A methionine on one of the target's helices lies at the center of the site, with nonpolar neighbors beside it and acidic residues nearby. The target is a polymerase nucleotidyl transferase domain-containing protein from Geomicrobium sp. JCM 19037, and its partner is a 68-residue minibinder.

Target sequence: MDDQIDDYLDRLATTLQSLLKKQLTGVYLSGSLVMDDWIPTNSDVDVMCIVDRPLKDSVKLKLVDQLAEERLVPPGLGLELVFVLEDEVLKPHSLPSYEYVLTFQRDIGVKVKEEGMDEGLLMDFTICYQSGKTLIGKPIEEVFGVVPNHG

Starting binder sequence: RSYKEEKIYKLAEEFRKQKPDASLEEYLEFLNDVVRLYPAVQKIADKKLQLEEFELGLKKIREKYGVN

Structure prediction before any mutation:
């Protein structure tokens, strides 16, 4: 993995730990970076953050401010950061819920999504479980409860 | 998203559309098979052959699960 990408991910994880403290279960790298298919002109950085309780509005505002492109420049096309509760990733179902999504897109800015449901999250959980990298926090096998058949 | 990444998310969407009665267990088995394609083909140094093997892998998964 590129040293510039590693440095960004370390700073991102450290910032998340500082802001979330005890509610942070872990921060996991996913997407094309863990699938060895990342292209700087076409790929963003995909990160999943697992928390033990919903985010307060004050925390959401701090996340947007501290992770803003001016303070922490993501490589590639930007950052997609998804927040999910421990129970959702430990006991997944066909329509999982997320708590918050931060998307920083180069040349566009920040986009946020308040809590919702997303059928695509099961693929994201599967990528994390099989190929994900723990940036900080608990090991993947302690957090991701879906163990599909090794078929 | 990369080309391969876009393809697997699209295939997952097609599975959900074509197999609305599939169990969570079957859907998760399908997702695991799809995700496993990446390490299987990344060992191939020739990028053109790597992509061809990826597409062949997707075709076999479609046949296995009856998608398309």
């Amino acid at each position: 993995m590129d040293d510039q990408i590693d440095d960004y991910l370390d700073r991102l994880a450290t910032t998340l730990q500082s802001l979330l403290k005890k509610q942070l279960t872990g921060v996991y790298l996913s997407g094309s970076l863990v699938m060895d298919d990342w292209i700087p002109t076409n790929s963003d950085v995909d990160v999943m953050c697992i928390v033990d309780r919903p985010l307060k509005d004050s925390v959401k505002l701090k996340l947007v401010d501290q992770l803003a492109e001016e303070r922490l420049v993501p490589p590639g096309l930007g950052l997609e950061l998804v927040f999910v509760l421990e129970d959702e990733v430990l006991k997944p179902h066909s329509l999982p819920s997320y708590e918050y999504v931060l998307t920083f897109q180069r040349d566009i800015g920040v986009k946020v999504k308040e809590e919702g449901m997303d059928e695509g999250l099961l693929m994201d959980f599967t990528i994390c479980y099989q190929s994900g990298k723990t940036l900080i926090g608990k090991p993947i096998e302690e957090v991701f409860g879906v163990v599909p058949n090794h078929g | 998203r990369s080309y391969k990444e876009e393809k697997i998310y699209k295939l997952a969407e097609e599975f959900r559309k074509q197999k609305p009665d599939a169990s969570l267990e079957e859907y998760l088995e399908f997702l695991n098979d799809v995700v496993r394609l990446y390490p299987a083909v990344q060992k191939i140094a020739d990028k053109k052959l790597q992509l061809e093997e990826f597409e062949l892998g997707l075709k076999k998964i479609r046949e296995k699960y009856g998608v398309n």

That methionine, M123, meets I8 and Y9 on the binder's first helix and L31 on its second. The second helix also reaches the target's C-terminal loop around P148, while binder K4 and R16 form salt bridges with target D37 and E119, respectively. All structures and outcomes here are computed, and none has been checked by experiment. Each mutant is built on the best design so far, the working design, and replaces it only by improving on it.

V34N is predicted to impair binding to the target. On the second helix, valine and asparagine alike only graze target M123. Binder V35 gains contact with M123 and binder Y38 a hydrogen bond to the backbone of target M35, so the contacts do not explain the loss. Asparagine's low helix propensity may contribute.

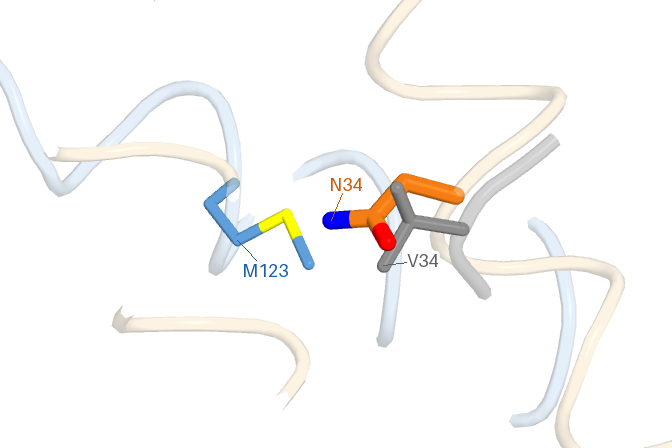
V34N beside target M123, with the old side chain in gray, the new one in orange and the target in blue. Dashes in these pictures mark polar contacts in a single prediction; the text follows the consensus of the predictions, so the two can differ.

In the R1G+A12M mutant, predicted recognition of the target is far poorer than in the working design. Position 1 stays at the fringe of target N42. On the first helix, A12 scarcely reaches target M123, whereas methionine presses against both G120 and M123. It may crowd a narrow space, although the loss of arginine could also be responsible.

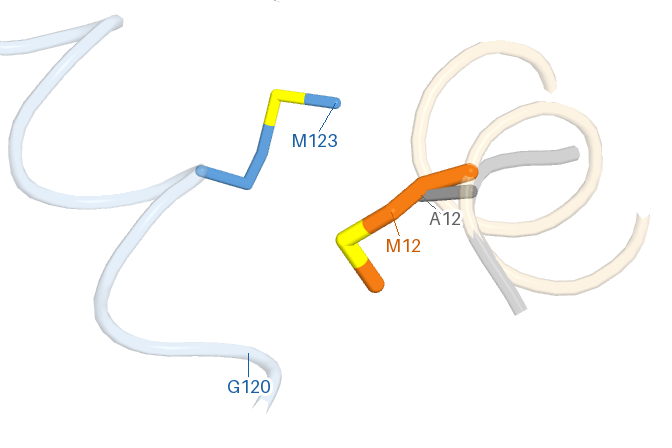
A12M with target G120 and M123.

With R36Q, the working design is expected to be roughly matched as a binder. Both side chains only skim target Q130 from the second helix, which suggests that a positive charge here contributes little.

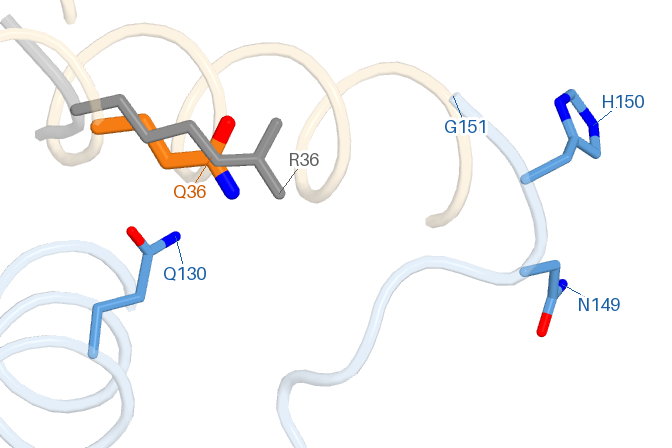
R36Q with target Q130, N149, H150 and G151.

For E5N, the computed effect on binding is essentially null. E5, on the first helix, rests on target G31 close to the like charge of D46. Asparagine removes that repulsion but only brushes the target, and binder L28 loses contact with target V146, so gain and loss may cancel.

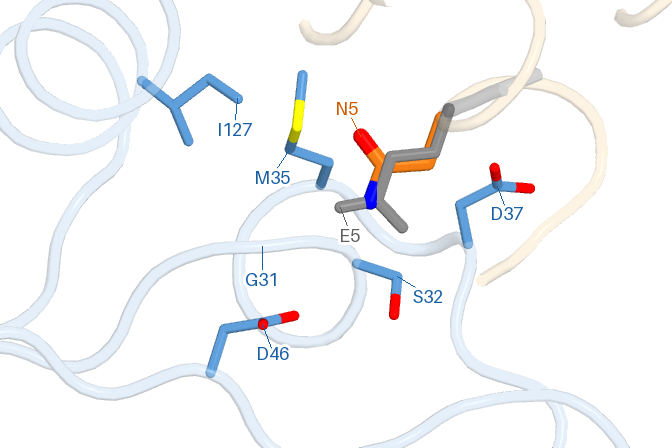
E5N among target G31, S32, M35, D37 and D46.

R16Q+E29S is a probable wash in the model. Q16 gives up the salt bridge to target E119 but still lies against it and forms a hydrogen bond to the backbone of target S94. Position 29 loses a marginal contact with target P148, while binder Q42 bonds to the backbone of target D36. The new bonds may offset the lost ion pair.

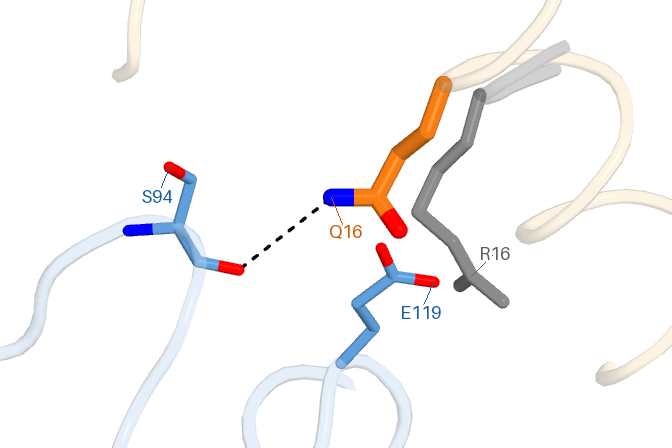
R16Q with target S94 and E119.

In the I8M+L24H mutant, modelled recognition about equals that of the working design. Position 8 shifts from target M123 to target M35. H24 keeps leucine's contact with target H93 and adds hydrogen bonds to S94 and the backbone of P92. Such bonds replace bonds to water, which may limit their value, or the shift at position 8 may cancel them.

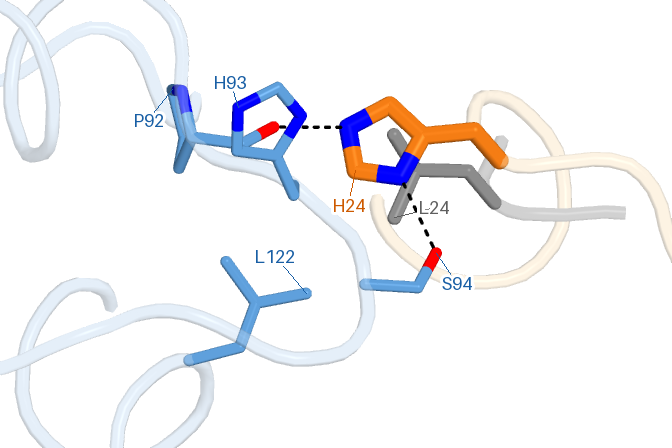
L24H with target P92, H93, S94 and L122.

Against R1L+D33P, the working design is expected to remain by far the better binder. Position 1 still only grazes target N42, and neither residue at 33 holds a lasting contact. Proline lacks the amide hydrogen that a helix needs, so distortion of the second helix is a plausible cause, though R1L is not separated from it.

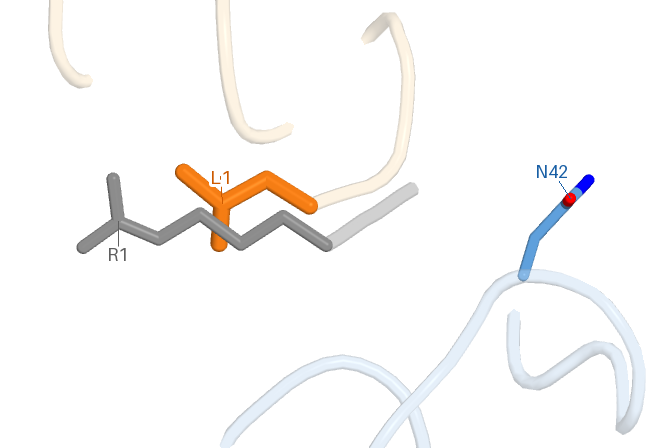
R1L beside target N42.

The predicted effect of R1H+V35L on binding is strongly unfavorable. H1 loses the faint contact with target N42. Binder V35 sits against target T126, I127 and Q130, whereas leucine exchanges Q130 for M123. The longer side chain may fit poorly between the two helices, but R1 is again replaced at the same time.

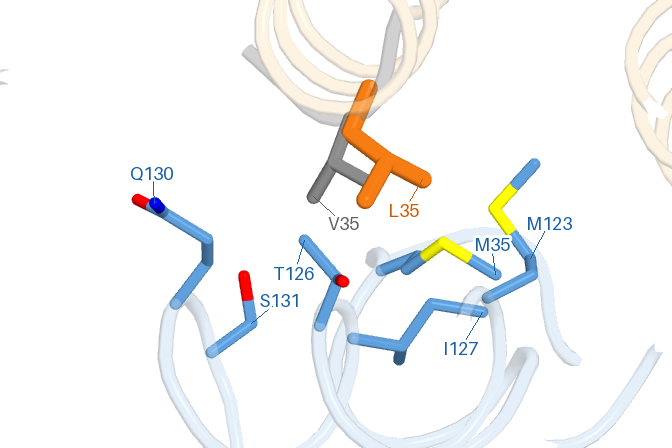
V35L with target M123, T126, I127 and Q130.

N32H is a probable improvement in predicted binding, and it enters the working design. N32, on the second helix, bonds to target Q130 and touches P148. Histidine keeps both partners, adds packing against target T126, Y129 and V147, and bonds to the backbone of V146, while its own backbone also bonds to Q130. A flat, polar ring seems well suited to the space between the target's helix and its C-terminal loop.

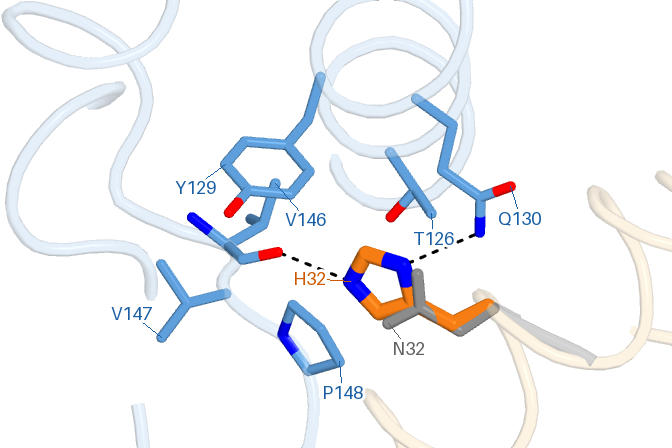
N32H with target T126, Y129, Q130, V146, V147 and P148.

In the K4N+V35F mutant, computed recognition is far poorer than in the working design. N4 loses the salt bridge to target D37. Phenylalanine leaves target Q130 and reaches target M35 and M123, while binder I8 loses its packing on M123 and binder Y9 its packing on target D124 and I127. The ring may wedge the first helix away, compounding the lost charge.

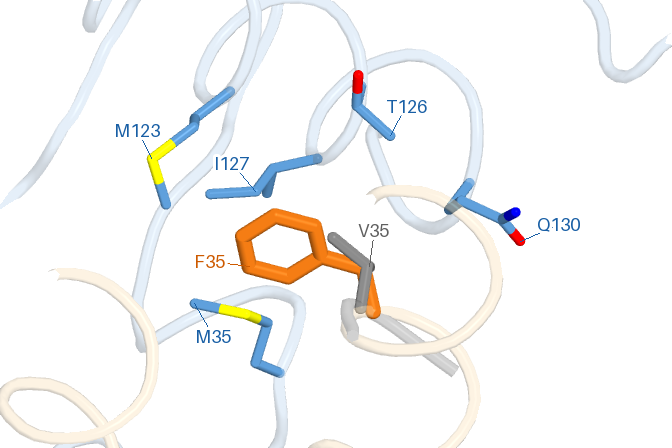
Binder V35F with target M35, M123, T126, I127 and Q130.

Set against Y27W+L31A, the working design is predicted to stay the better binder. Tryptophan adds target M123 to tyrosine's contact with L122, but alanine no longer reaches L122, and binder L28 loses it too. A larger ring nearby apparently does not make up for the missing leucine.

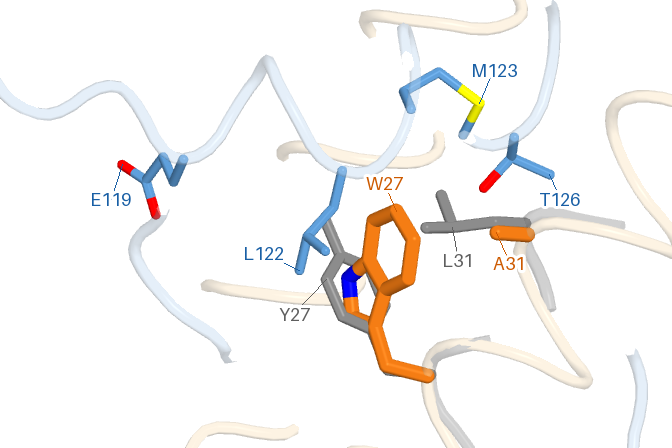
Y27W+L31A with target E119, L122, M123 and T126.

S2D has a negligible effect on computed binding. In the binder's N-terminal loop, serine forms a hydrogen bond to target D37, whereas aspartate puts a like charge beside it. This looks costly, but a mobile terminus may accommodate it.

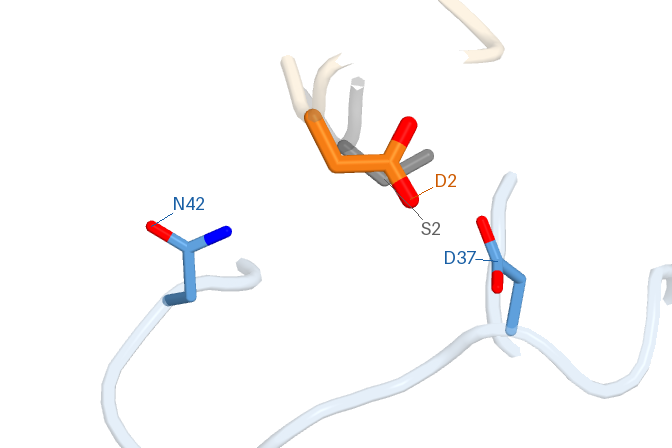
S2D with target D37 and N42.

I8G+L31F is a probable impairment in the model. Glycine nearly abandons isoleucine's contact with target M123 and may loosen the first helix. Phenylalanine keeps leucine's partners, target L122, M123 and T126, but the surroundings shift: binder R16 trades its salt bridge for bonds to the target backbone, and binder H32 and Y38 lose some packing. Either mutation could be responsible.

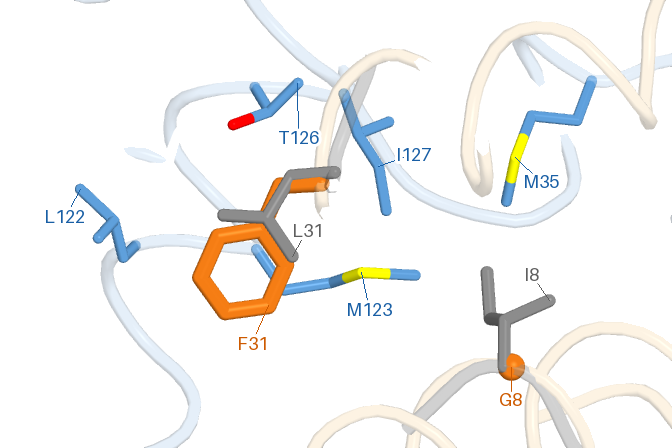
I8G+L31F with target M35, L122, M123, T126 and I127.

In the Y9T+L31I mutant, predicted recognition falls far below that of the working design. Y9 lies across target M123, D124 and I127 and bonds to D124, and threonine retains none of this. Isoleucine keeps the same partners as L31, so the missing tyrosine is the likelier cause, although the altered branching at 31 may also matter.

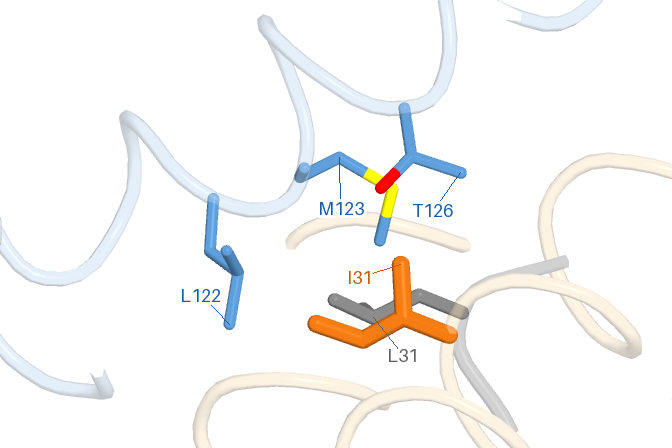
L31I with target L122, M123 and T126.

With E25D+E29F, the working design is expected to be outperformed, and both mutations are carried forward. E25 has no stable contact at this stage, whereas the shorter aspartate rests on target P148 and N149 and bonds to the N149 backbone. Position 29 moves from N149 to P148, and proline is a common partner for aromatic rings. Binder L28 also gains P148. This closer hold on the loop seems to outweigh the loss of binder K4's salt bridge, though neither mutation can be credited alone.

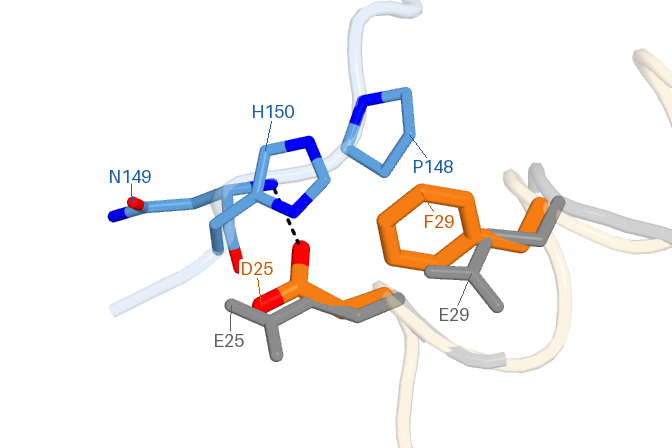
E25D+E29F with target P148, N149 and H150.

For A12I+Y38F, the modelled effect on binding is strongly unfavorable. Isoleucine bears on target M123 where alanine hardly reaches it, and binder Y9 loses packing on target D124. Without the hydroxyl, F38 keeps target M35 but loses both packing and a hydrogen bond with D37. Crowding at 12, as suspected for A12M, and the lost bond are both plausible causes.

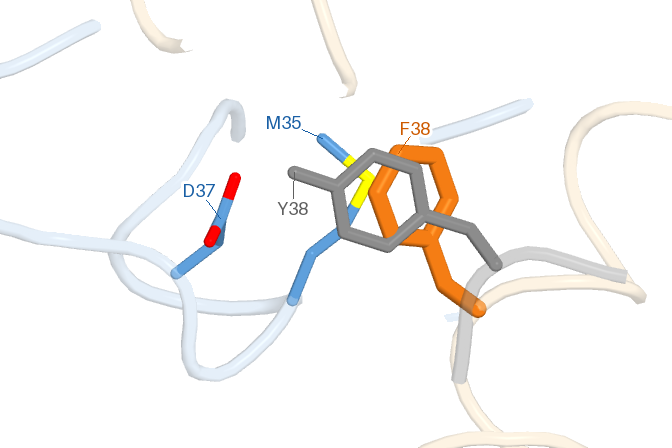
Y38F with target M35 and D37.

R1E+L31Q is predicted to impair binding severely. The backbone of R1 now bonds to that of target N42, and glutamate loses this link while bringing negative charge to an acidic region. Q31 keeps leucine's partners and bonds to the backbone of target M123, but binder I8 loses contact with that methionine. Placing an amide in a largely nonpolar patch may cost more than the bond returns.

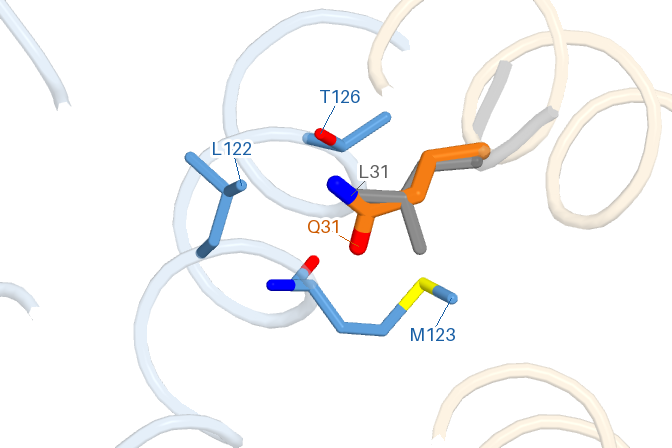
L31Q with target L122, M123 and T126.

In the K17E+P39I mutant, predicted recognition improves over the working design, and both mutations are kept. Position 17 has no persistent contact before or after. Neither does P39, but isoleucine packs against target M35 and Q130 and may also make the second helix more regular. Binder E5 gains a bond to the backbone of target S32, while binder R1 loses its bond to target N42. P39I is the likelier contributor, although it is not tested alone.

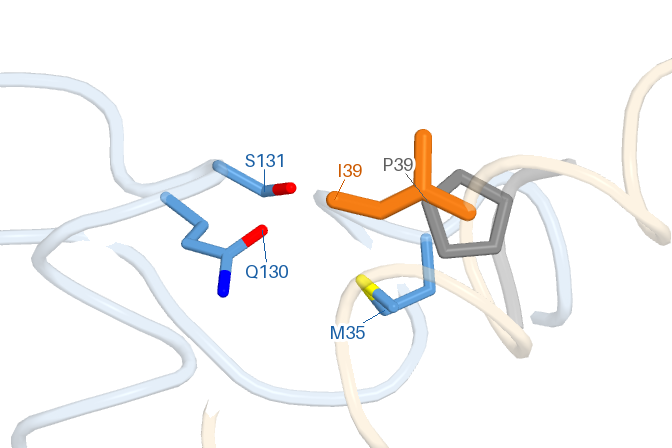
P39I with target M35, Q130 and S131.

The best design overall carries K17E+E25D+E29F+N32H+P39I. It is predicted to bind far better than the starting design, and its interface is modelled with confidence.

Final binder sequence: RSYKEEKIYKLAEEFREQKPDASLDEYLFFLHDVVRLYIAVQKIADKKLQLEEFELGLKKIREKYGVN

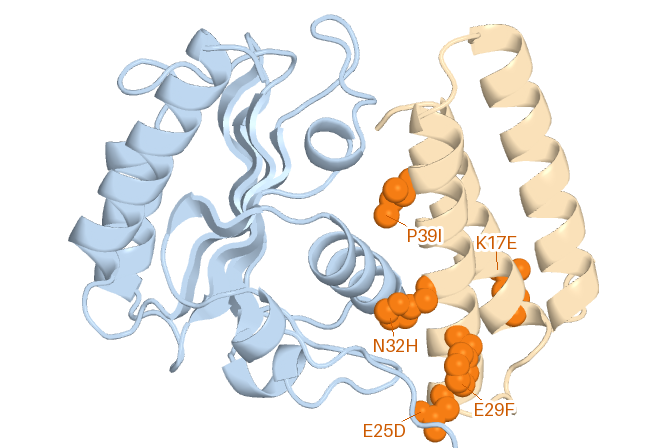
The final complex, with the target in pale blue, the binder in pale orange and the side chains that differ from the start as orange spheres.

The predictions favor a closely fitted nonpolar core over target L122, M123, T126 and I127. The binder supplies it through I8, Y27, a leucine at 31, a compact valine at 35 and a tyrosine at 9 that also bonds to target D124. Binder Y38 similarly combines packing with a hydrogen bond to target D37. The gains come around this core, most clearly from histidine at 32, which joins the target's helix to its C-terminal loop. Paired mutations also support aspartate at 25 and an aromatic ring at 29 against target P148 and N149, and a branched hydrophobic residue at 39 against target M35 and Q130. Binder positions 2, 5, 16, 24 and 36 tolerate the polar replacements tried, without evident benefit.

The predictions disfavor asparagine at binder position 34 and, on the less certain evidence of double mutants, added bulk at 12 or 35, glycine at 8, threonine at 9, replacement of L31 and proline within the second helix. Every mutant lacking R1 also fares far worse, always alongside another suspect mutation, so retaining it is the cautious choice. Overall, the models favor a binder that preserves the fit of its core and extends its second helix's contacts at the edges of the site.